Biochemist: The target is a type II toxin-antitoxin system mRNA interferase toxin of the RelE/StbE family, from Candidatus Uhrbacteria.
Target sequence: MYVIVPSKRFRRQVKQLRKADSKLLDQLNGAIETLRLGKTLPRQNNDHSLMGSMRKFRECHIAPDWLLIYRKDEKVLLLELTATGTHTKLFD
Starting antibody, heavy (H:) and light (L:) variable domains, each numbered sequentially: VH: QVQLKESGPGLVAPSQSLSITCTVSGFSLTNVHIHWVRQPPGKGLEWLGMMVADRNEQYNSALKSRLSISKDNSKSQVFLKMNSLQTDDTAMYYCASTINLLEEYKVYWGQGTSVTVSS VL: DIVMTQSPSSLAMSVGQKVTMNCKSSQSLHKNVKGKYYLAWYQQKPGQSPKLLIYFASTRESGVPDRFIGSGSGTDFTLTISSVEAEDLADYFCQQYDKVPYTFGGGTKVEIK

In silico complex, binder last:
């Protein structure tokens, strides 16, 4: 069981997603709830660690080109929600 | 429009197995959490278990040895199996879906299906 | 498991009276990003499926009349119907959704006399 800690960036991105695609938002929130419960995401989400300086973060695919970037702190059970969006918006 | 509908056998003999299907329409099951809940006649609600992603089943600890939950994403169906039924398993059986947004919570209930365990 | 205890088990009220029912969890519940607890209240009318009334302890679901008021913190939660109506004849259940298993309270039956 994790305590969710969303970034300011993440909160803004969720507000934008809610207006644009409520079904995708439902999928994003389902994935977040799975992570909050300390459970493994479905294989379709392709959950994995990022590379290099970002290797403490994970990314998963809510849709083919829609990502959730997050970090778990298992010692204190924190789920940090860093960002959500397309590859272009998150990495450019 | 999200809708859930349970389909079950109605009457089951003691010691037999129960199988109930929950058919979901209105969204994909890929990150949806489906719960099973039962209610004996005139009594309260009892949470039975949930499917959390394809491989994260969670069960009521008192009933865990008798329960199995599975799903078929292509058919939008979630299944409950309960073994070794006894008369006190007589209840209305519901499926429900939950979506936990950061500041909102959505819950959709099926109509329920009645199961009577009798010889 | 988190045990949810509701009281009273039943009550009968006249139209226009205030109804208060309580729900107590065996351990303190966690809070969401707005400081609200993972607790829901359901209304179940005879012969019907449960209906979500209140979520995050104090937030009314869309379409739920203002007379339904959720409150409380930590382990102690309250559902109040400020002025009960005949259509409020139902069983009311609390449920925590903080930690699996998502346990329900035993319910409060509200009758209108």
Every structure here, and every gain, loss or tie in binding, is a computer prediction, not a measurement. Round one is H:N31S, in CDR-H1. H:N31 hydrogen-bonds to the target's Q27 and N45 and packs against Q27, G30 and A31. True or false: relative to the parent sequence, H:N31S would favor predicted binding.

Structural biologist: False; it is predicted to disfavor binding, by a large margin. The model finds no reliable pose for the variant, so there are no new contacts to read. Serine is shorter than asparagine and probably can't replace its contacts. The parent sequence stays.

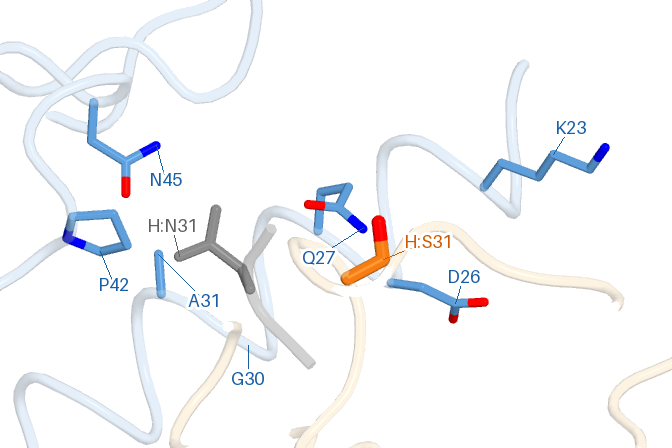
H:N31S near target residues Q27, G30, A31 and N45, on the earlier pose; old side chain gray, new one orange, target residues blue. Here and below, any dashes link polar atoms that lie close in one sampled model; the description keeps to bonds found in a majority of the models.

Biochemist: Next is H:L102A, in CDR-H3. H:L102 packs against the target's I4. How would the substitution change the predicted interaction?

Structural biologist: It would weaken it greatly, by the prediction. Again no dependable pose emerges. Alanine is still nonpolar but much smaller, so the likely cost is lost hydrophobic surface beside I4. The parent sequence is unchanged.

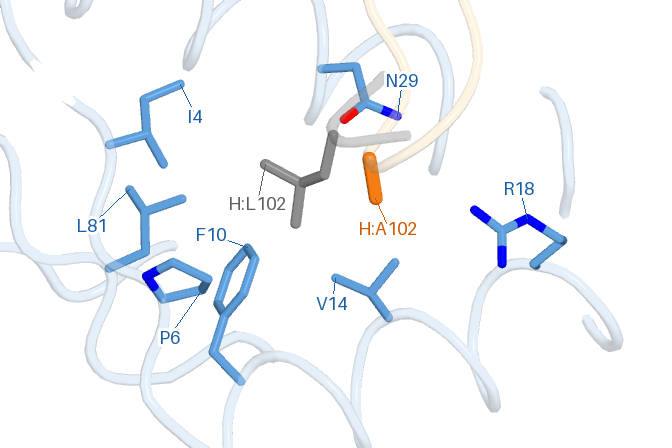
H:L102A near target residues I4, F10, V14 and L81, laid onto the earlier pose.

Biochemist: This round pairs H:L102E with L:Y38F. H:L102 still sits on the target's I4, and L:Y38, in CDR-L1, packs on R36. What verdict would you give the pair for predicted binding?

Structural biologist: Unfavourable; predicted binding goes down, plainly. The pose differs: H:E102 only grazes the target's L77, while L:F38 packs on M1 and L37. A charged glutamate probably suits this nonpolar patch poorly, but the two effects can't be separated. The parent sequence stays.

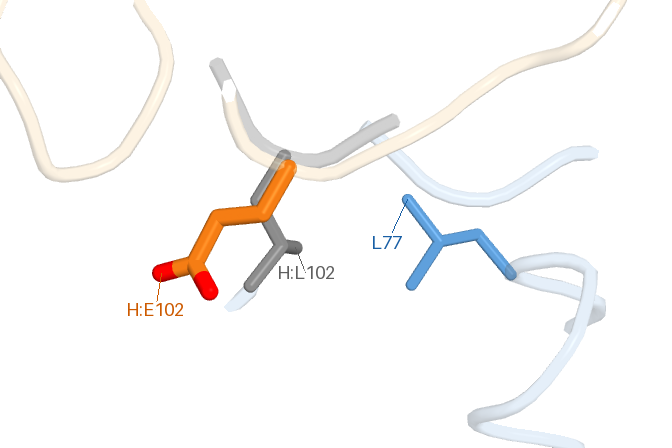
H:L102E with target residue L77, the old binder laid onto the new pose.

Biochemist: Now H:N56Y, in CDR-H2. The side chain of H:N56 hydrogen-bonds to the backbone of the target's T40, and the residue packs on K39. Should this substitution go into the affinity-maturation round?

Structural biologist: No; it is predicted to undermine binding severely. The model can't place this variant with confidence. Tyrosine is much bulkier than asparagine and may not fit where the smaller polar group does. We keep the parent sequence.

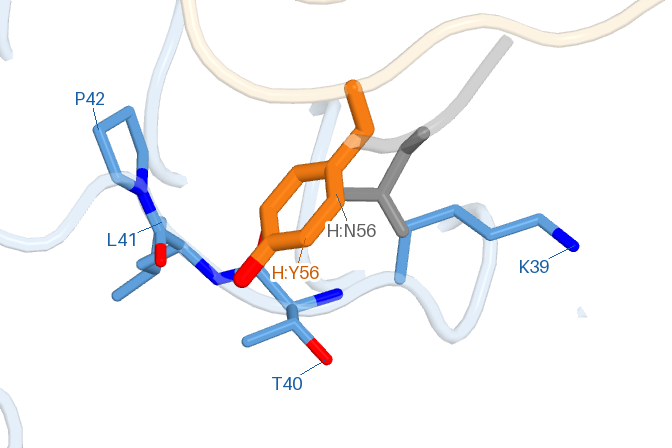
H:N56Y near target residues K39, T40, L41 and P42, laid onto the earlier pose.

Biochemist: Round five is H:K106W, in CDR-H3, where H:K106 forms a salt bridge with the target's D26. True or false: relative to the parent sequence, it would favor predicted binding.

Structural biologist: False; the prediction is a large loss, without a trustworthy pose. Tryptophan is bulky and uncharged, so it can't keep the charge pairing with D26, which may be part of the problem. The parent sequence holds.

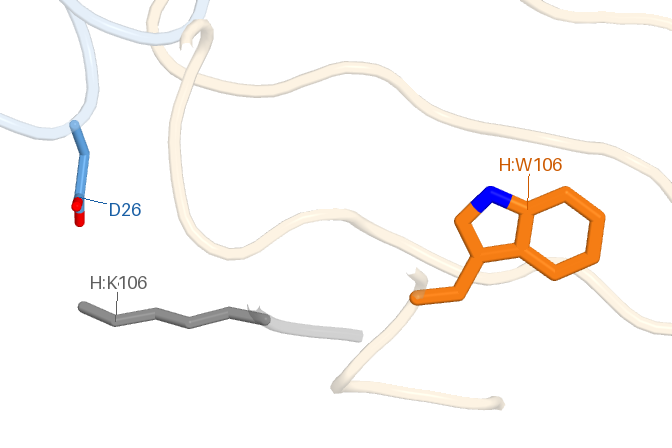
H:K106W near target residue D26, laid onto the earlier pose.

Biochemist: Back to CDR-H1 with H:N31L. The parent still has H:N31, with its hydrogen bonds to the target's Q27 and N45. How would leucine change the predicted interaction?

Structural biologist: It would weaken it, again by a large predicted margin, and the pose is too uncertain to interpret. Leucine's nonpolar side chain can't make asparagine's hydrogen bonds, a plausible reason for the drop. The parent sequence remains.

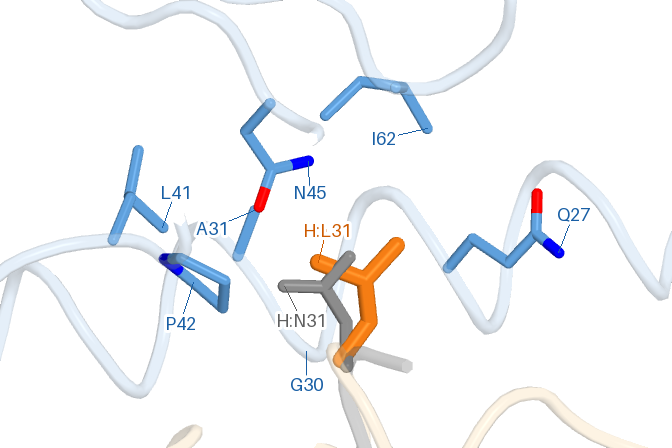
H:N31L near target residues Q27, G30, A31 and N45.

Biochemist: Consider H:L102F. As before, H:L102 packs on the target's I4. What verdict would you give it for predicted binding?

Structural biologist: Neutral; predicted binding is about flat. H:F102 packs on the target's F10, V14 and L81 instead, while H:T30 loses its contact with Q44. Phenylalanine is also large and hydrophobic, which probably explains why it is tolerated. The parent sequence keeps leucine.

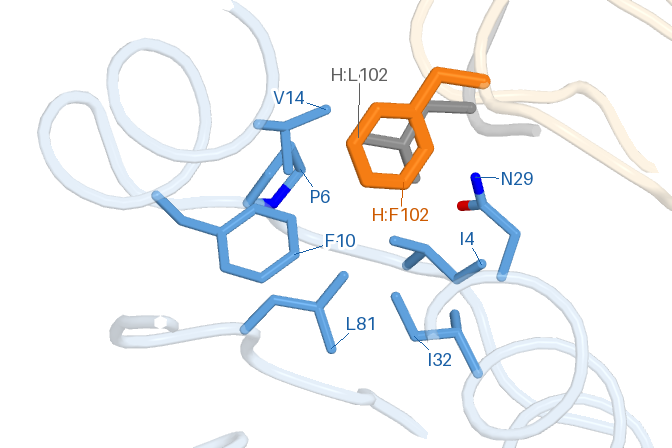
H:L102F near target residues I4, F10, V14 and L81.

Biochemist: H:R55Y is in CDR-H2, where H:R55 packs on the target's T40. Should it go into the affinity-maturation round?

Structural biologist: Optional; predicted binding seems about the same. The pose shifts. H:Y55 hydrogen-bonds to the backbone of the target's Q27 and packs on Q27, G30, A31, L41 and P42, but H:N31 loses its hydrogen bond to Q27 and H:T30 its contact with Q44. Gains and losses may roughly cancel. The parent sequence stays.

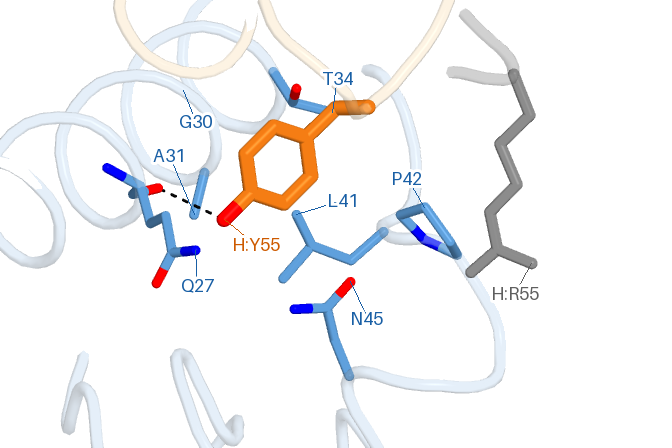
H:R55Y near target residues Q27, G30, A31, L41 and P42, the old binder laid onto the new pose.

Biochemist: This round combines H:N31S with H:H33F. H:N31 has the contacts already described; H:H33 hydrogen-bonds to the target's T34 and the backbone of G30, and packs on E33 and T34. True or false: relative to the parent sequence, the pair would favor predicted binding.

Structural biologist: True; the prediction is a plain improvement, and both substitutions join the parent sequence. H:F33 packs on the target's G30 and E33, while H:S31 makes only slight contact with D26 and Q27. Several contacts disappear, including H:V52 on L37, so the contact list doesn't explain the gain. H:N31S alone was predicted to be far worse, so the benefit depends on the company it keeps; H:H33F alone is untested.

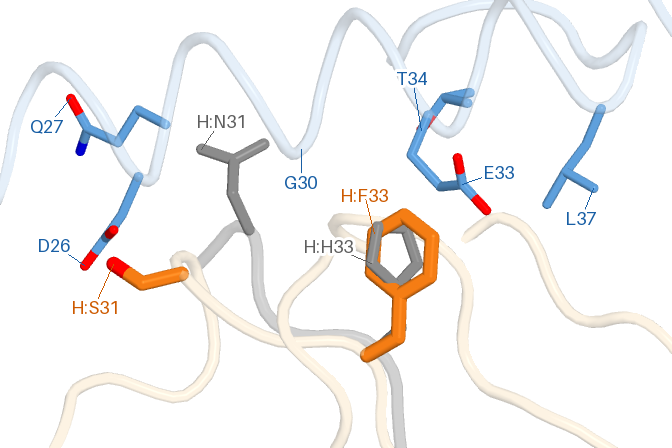
H:N31S and H:H33F near target residues D26, Q27, G30, E33 and T34, the old binder laid onto the new pose.

Biochemist: On that new parent, take H:L101Y, in CDR-H3. H:L101 packs on the target's N29. How would it change the predicted interaction?

Structural biologist: It would strengthen it, by a large predicted margin. H:Y101 keeps N29, adds packing on the target's L25 and gains a hydrogen bond to D26. Tyrosine offers both an aromatic ring and a polar hydroxyl, which likely suits this mixed patch. It was changed alone, so the gain is its own, and it enters the parent sequence.

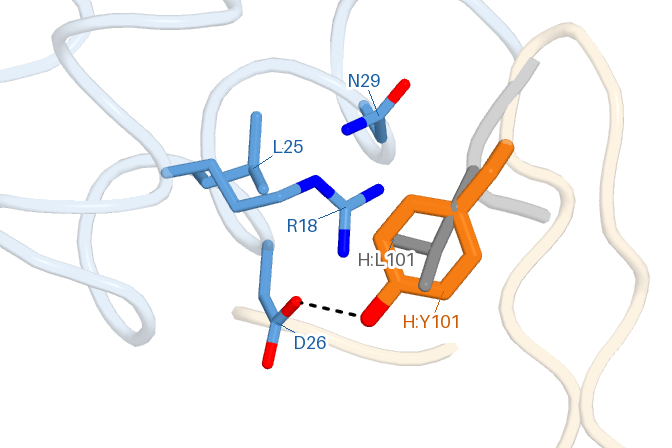
H:L101Y near target residues R18, L25, D26 and N29.

Biochemist: Next, H:N56L together with L:Y38D. H:N56 bonds through its side chain to the backbone of the target's T40, and L:Y38 packs on R36. What verdict for predicted binding?

Structural biologist: Unfavourable; predicted binding falls a long way, and neither new residue can be placed reliably. Leucine can't supply asparagine's side-chain hydrogen bond, one likely contributor, but the round doesn't show which substitution does the harm. The parent sequence stands.

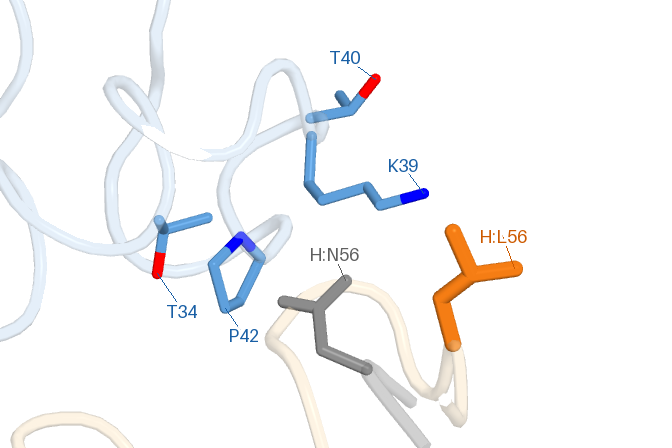
H:N56L near target residues T34, K39, T40 and P42.

Biochemist: Another pair: H:F33P and L:Y38N. In the current parent, H:F33 packs on the target's E33 and L:Y38 on R36. Should they go into the affinity-maturation round?

Structural biologist: No; together they are predicted to undermine binding badly. H:P33 and L:N38 keep only faint contact with E33 and R36, and H:N100 loses its contacts with E33. Both substitutions remove an aromatic ring, which may matter, but their shares can't be divided. The parent sequence is retained.

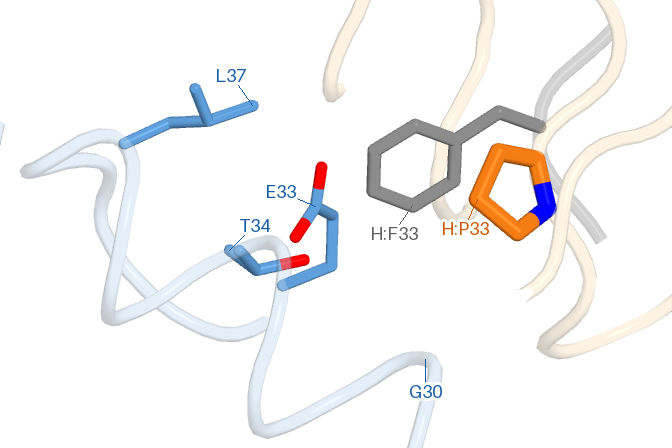
H:F33P near target residues G30, E33, T34 and L37.

Biochemist: H:D54S is in CDR-H2, where H:D54 lies only loosely near the target's P42 and Q44. True or false: relative to the parent sequence, it would favor predicted binding.

Structural biologist: False; predicted binding would be essentially unaffected. H:S54 packs on the target's P42, but neighbouring H:A53 loses its own contact there. With so little contact at the start, a small effect is unsurprising. No change to the parent sequence.

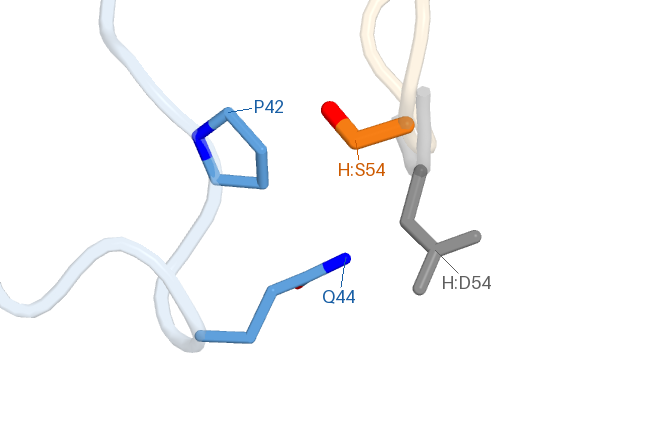
H:D54S near target residues P42 and Q44.

Biochemist: On the light chain, L:V33Y in CDR-L1. L:V33 packs on the target's I4 and P6. How would tyrosine change the predicted interaction?

Structural biologist: It likely wouldn't change it much. L:Y33 packs on the target's P6 and R11, giving up I4, while H:L102 gains contact with F10. One set of contacts seems to stand in for another. The parent sequence keeps valine.

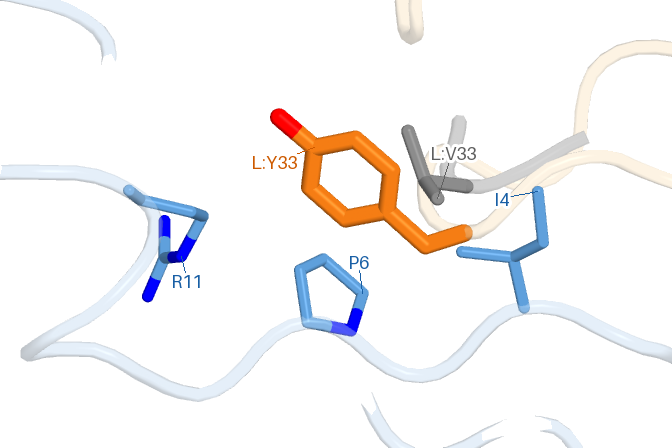
L:V33Y near target residues I4, P6 and R11.

Biochemist: Now H:N100G, in CDR-H3. H:N100 hydrogen-bonds to the target's E33 and packs on it. What verdict for predicted binding?

Structural biologist: Unfavourable; the predicted drop is large. H:G100 comes only marginally near the target's N29, and a new salt bridge from H:E104 to R18 doesn't compensate. Glycine has no side chain to cover E33, the probable cost. The parent sequence stays.

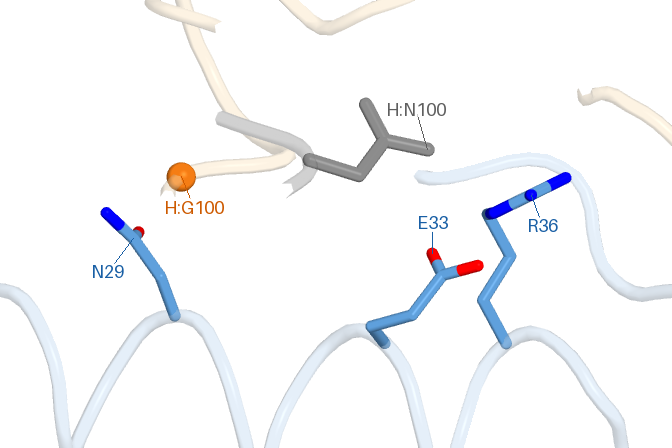
H:N100G near target residues N29, E33 and R36.

Biochemist: H:E103D keeps the acid but shortens it. H:E103, in CDR-H3, forms a salt bridge with the target's R11. Should it go into the affinity-maturation round?

Structural biologist: Optional; predicted binding seems about the same. H:D103 loses the salt bridge and sits loosely near the target's R18. Keeping a negative charge near these arginines may be enough. The parent sequence retains glutamate.

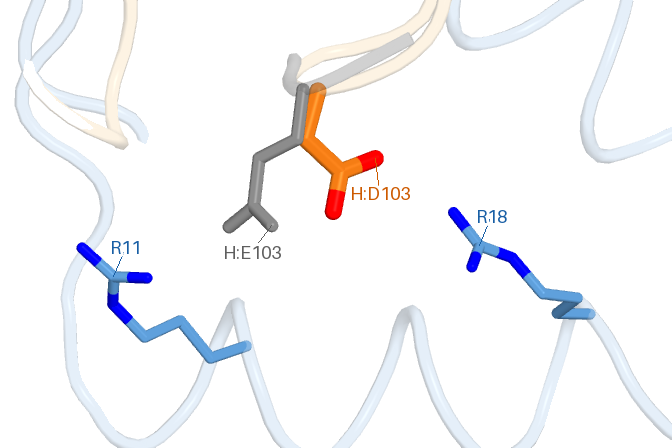
H:E103D near target residues R11 and R18.

Biochemist: Return to position 100 with H:N100V. The parent's asparagine still hydrogen-bonds to the target's E33 and packs on it. True or false: relative to the parent sequence, valine would favor predicted binding.

Structural biologist: True; the prediction is a plain gain, and H:N100V joins the parent sequence. H:V100 still packs on E33, though its hydrogen bond is gone, as is the one from L:Y102 to E33. Set beside glycine's failure, this suggests that side-chain bulk here counts for more than those hydrogen bonds.

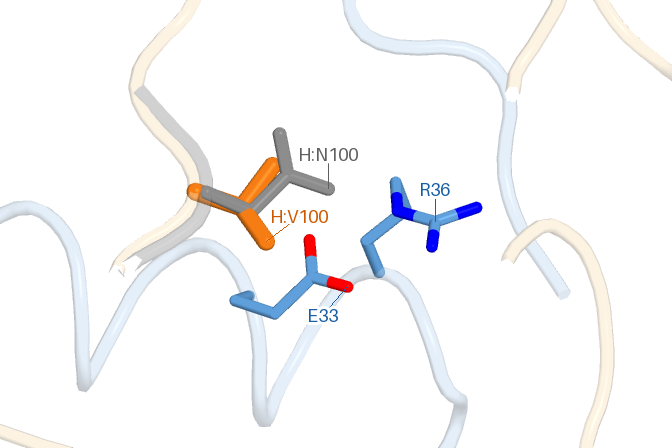
H:N100V near target residues E33 and R36.

Biochemist: And H:K106R? In the current parent, H:K106 no longer has a steady contact with the target. How would arginine change the predicted interaction?

Structural biologist: It likely wouldn't change it. H:R106 passes only lightly by the target's D26. The positive charge is preserved, consistent with a flat result. The parent sequence keeps lysine.

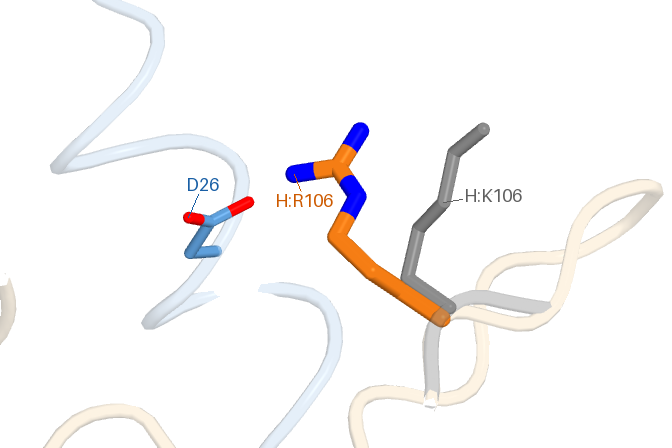
H:K106R near target residue D26.

Biochemist: Which sequence stands best overall?

Structural biologist: The parent sequence as it stands after H:N100V, carrying H:N31S, H:H33F, H:N100V and H:L101Y. It is predicted to bind far better than the starting antibody.
Best design: VH: QVQLKESGPGLVAPSQSLSITCTVSGFSLTSVFIHWVRQPPGKGLEWLGMMVADRNEQYNSALKSRLSISKDNSKSQVFLKMNSLQTDDTAMYYCASTIVYLEEYKVYWGQGTSVTVSS VL: DIVMTQSPSSLAMSVGQKVTMNCKSSQSLHKNVKGKYYLAWYQQKPGQSPKLLIYFASTRESGVPDRFIGSGSGTDFTLTISSVEAEDLADYFCQQYDKVPYTFGGGTKVEIK

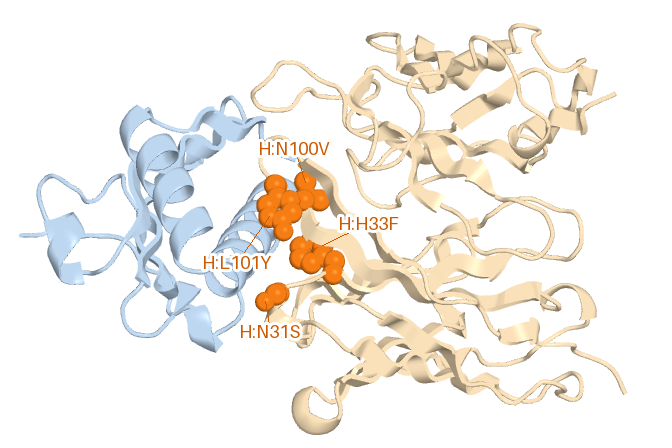
The whole final complex, target pale blue and binder pale orange, with side chains that differ from the start as orange spheres.

Biochemist: So what does this target want from a binder?

Structural biologist: The predictions favor a CDR-H3 that covers the target's D26, N29 and E33. Tyrosine at H:101 is the clearest single gain. At H:100, a compact nonpolar side chain against E33 does best, and glycine should be avoided. H:102 needs a large hydrophobic, leucine or phenylalanine, beside I4 and F10; alanine is poor, and glutamate looks poor, though it was tested only alongside L:Y38F. At H:106, lysine or arginine is acceptable and tryptophan is not.

In CDR-H1, serine at H:31 with phenylalanine at H:33 is favored as a pair. Serine or leucine at H:31 beside the original histidine is not. Proline at H:33 is suspect, having failed together with L:Y38N.

In CDR-H2, keep asparagine at H:56 for the backbone of T40: tyrosine fails, and leucine fails in company with L:Y38D.

Biochemist: And the light chain?

Structural biologist: Keep L:Y38 on R36, with the caution that its replacements were always paired with another change. L:D98 forms a salt bridge with R36 and L:V100 packs on L37; neither was varied, so leaving them alone is prudent, not proven. H:54, H:55, H:103 and L:33 tolerate the substitutions tried, so the predictions offer little reason to spend effort there.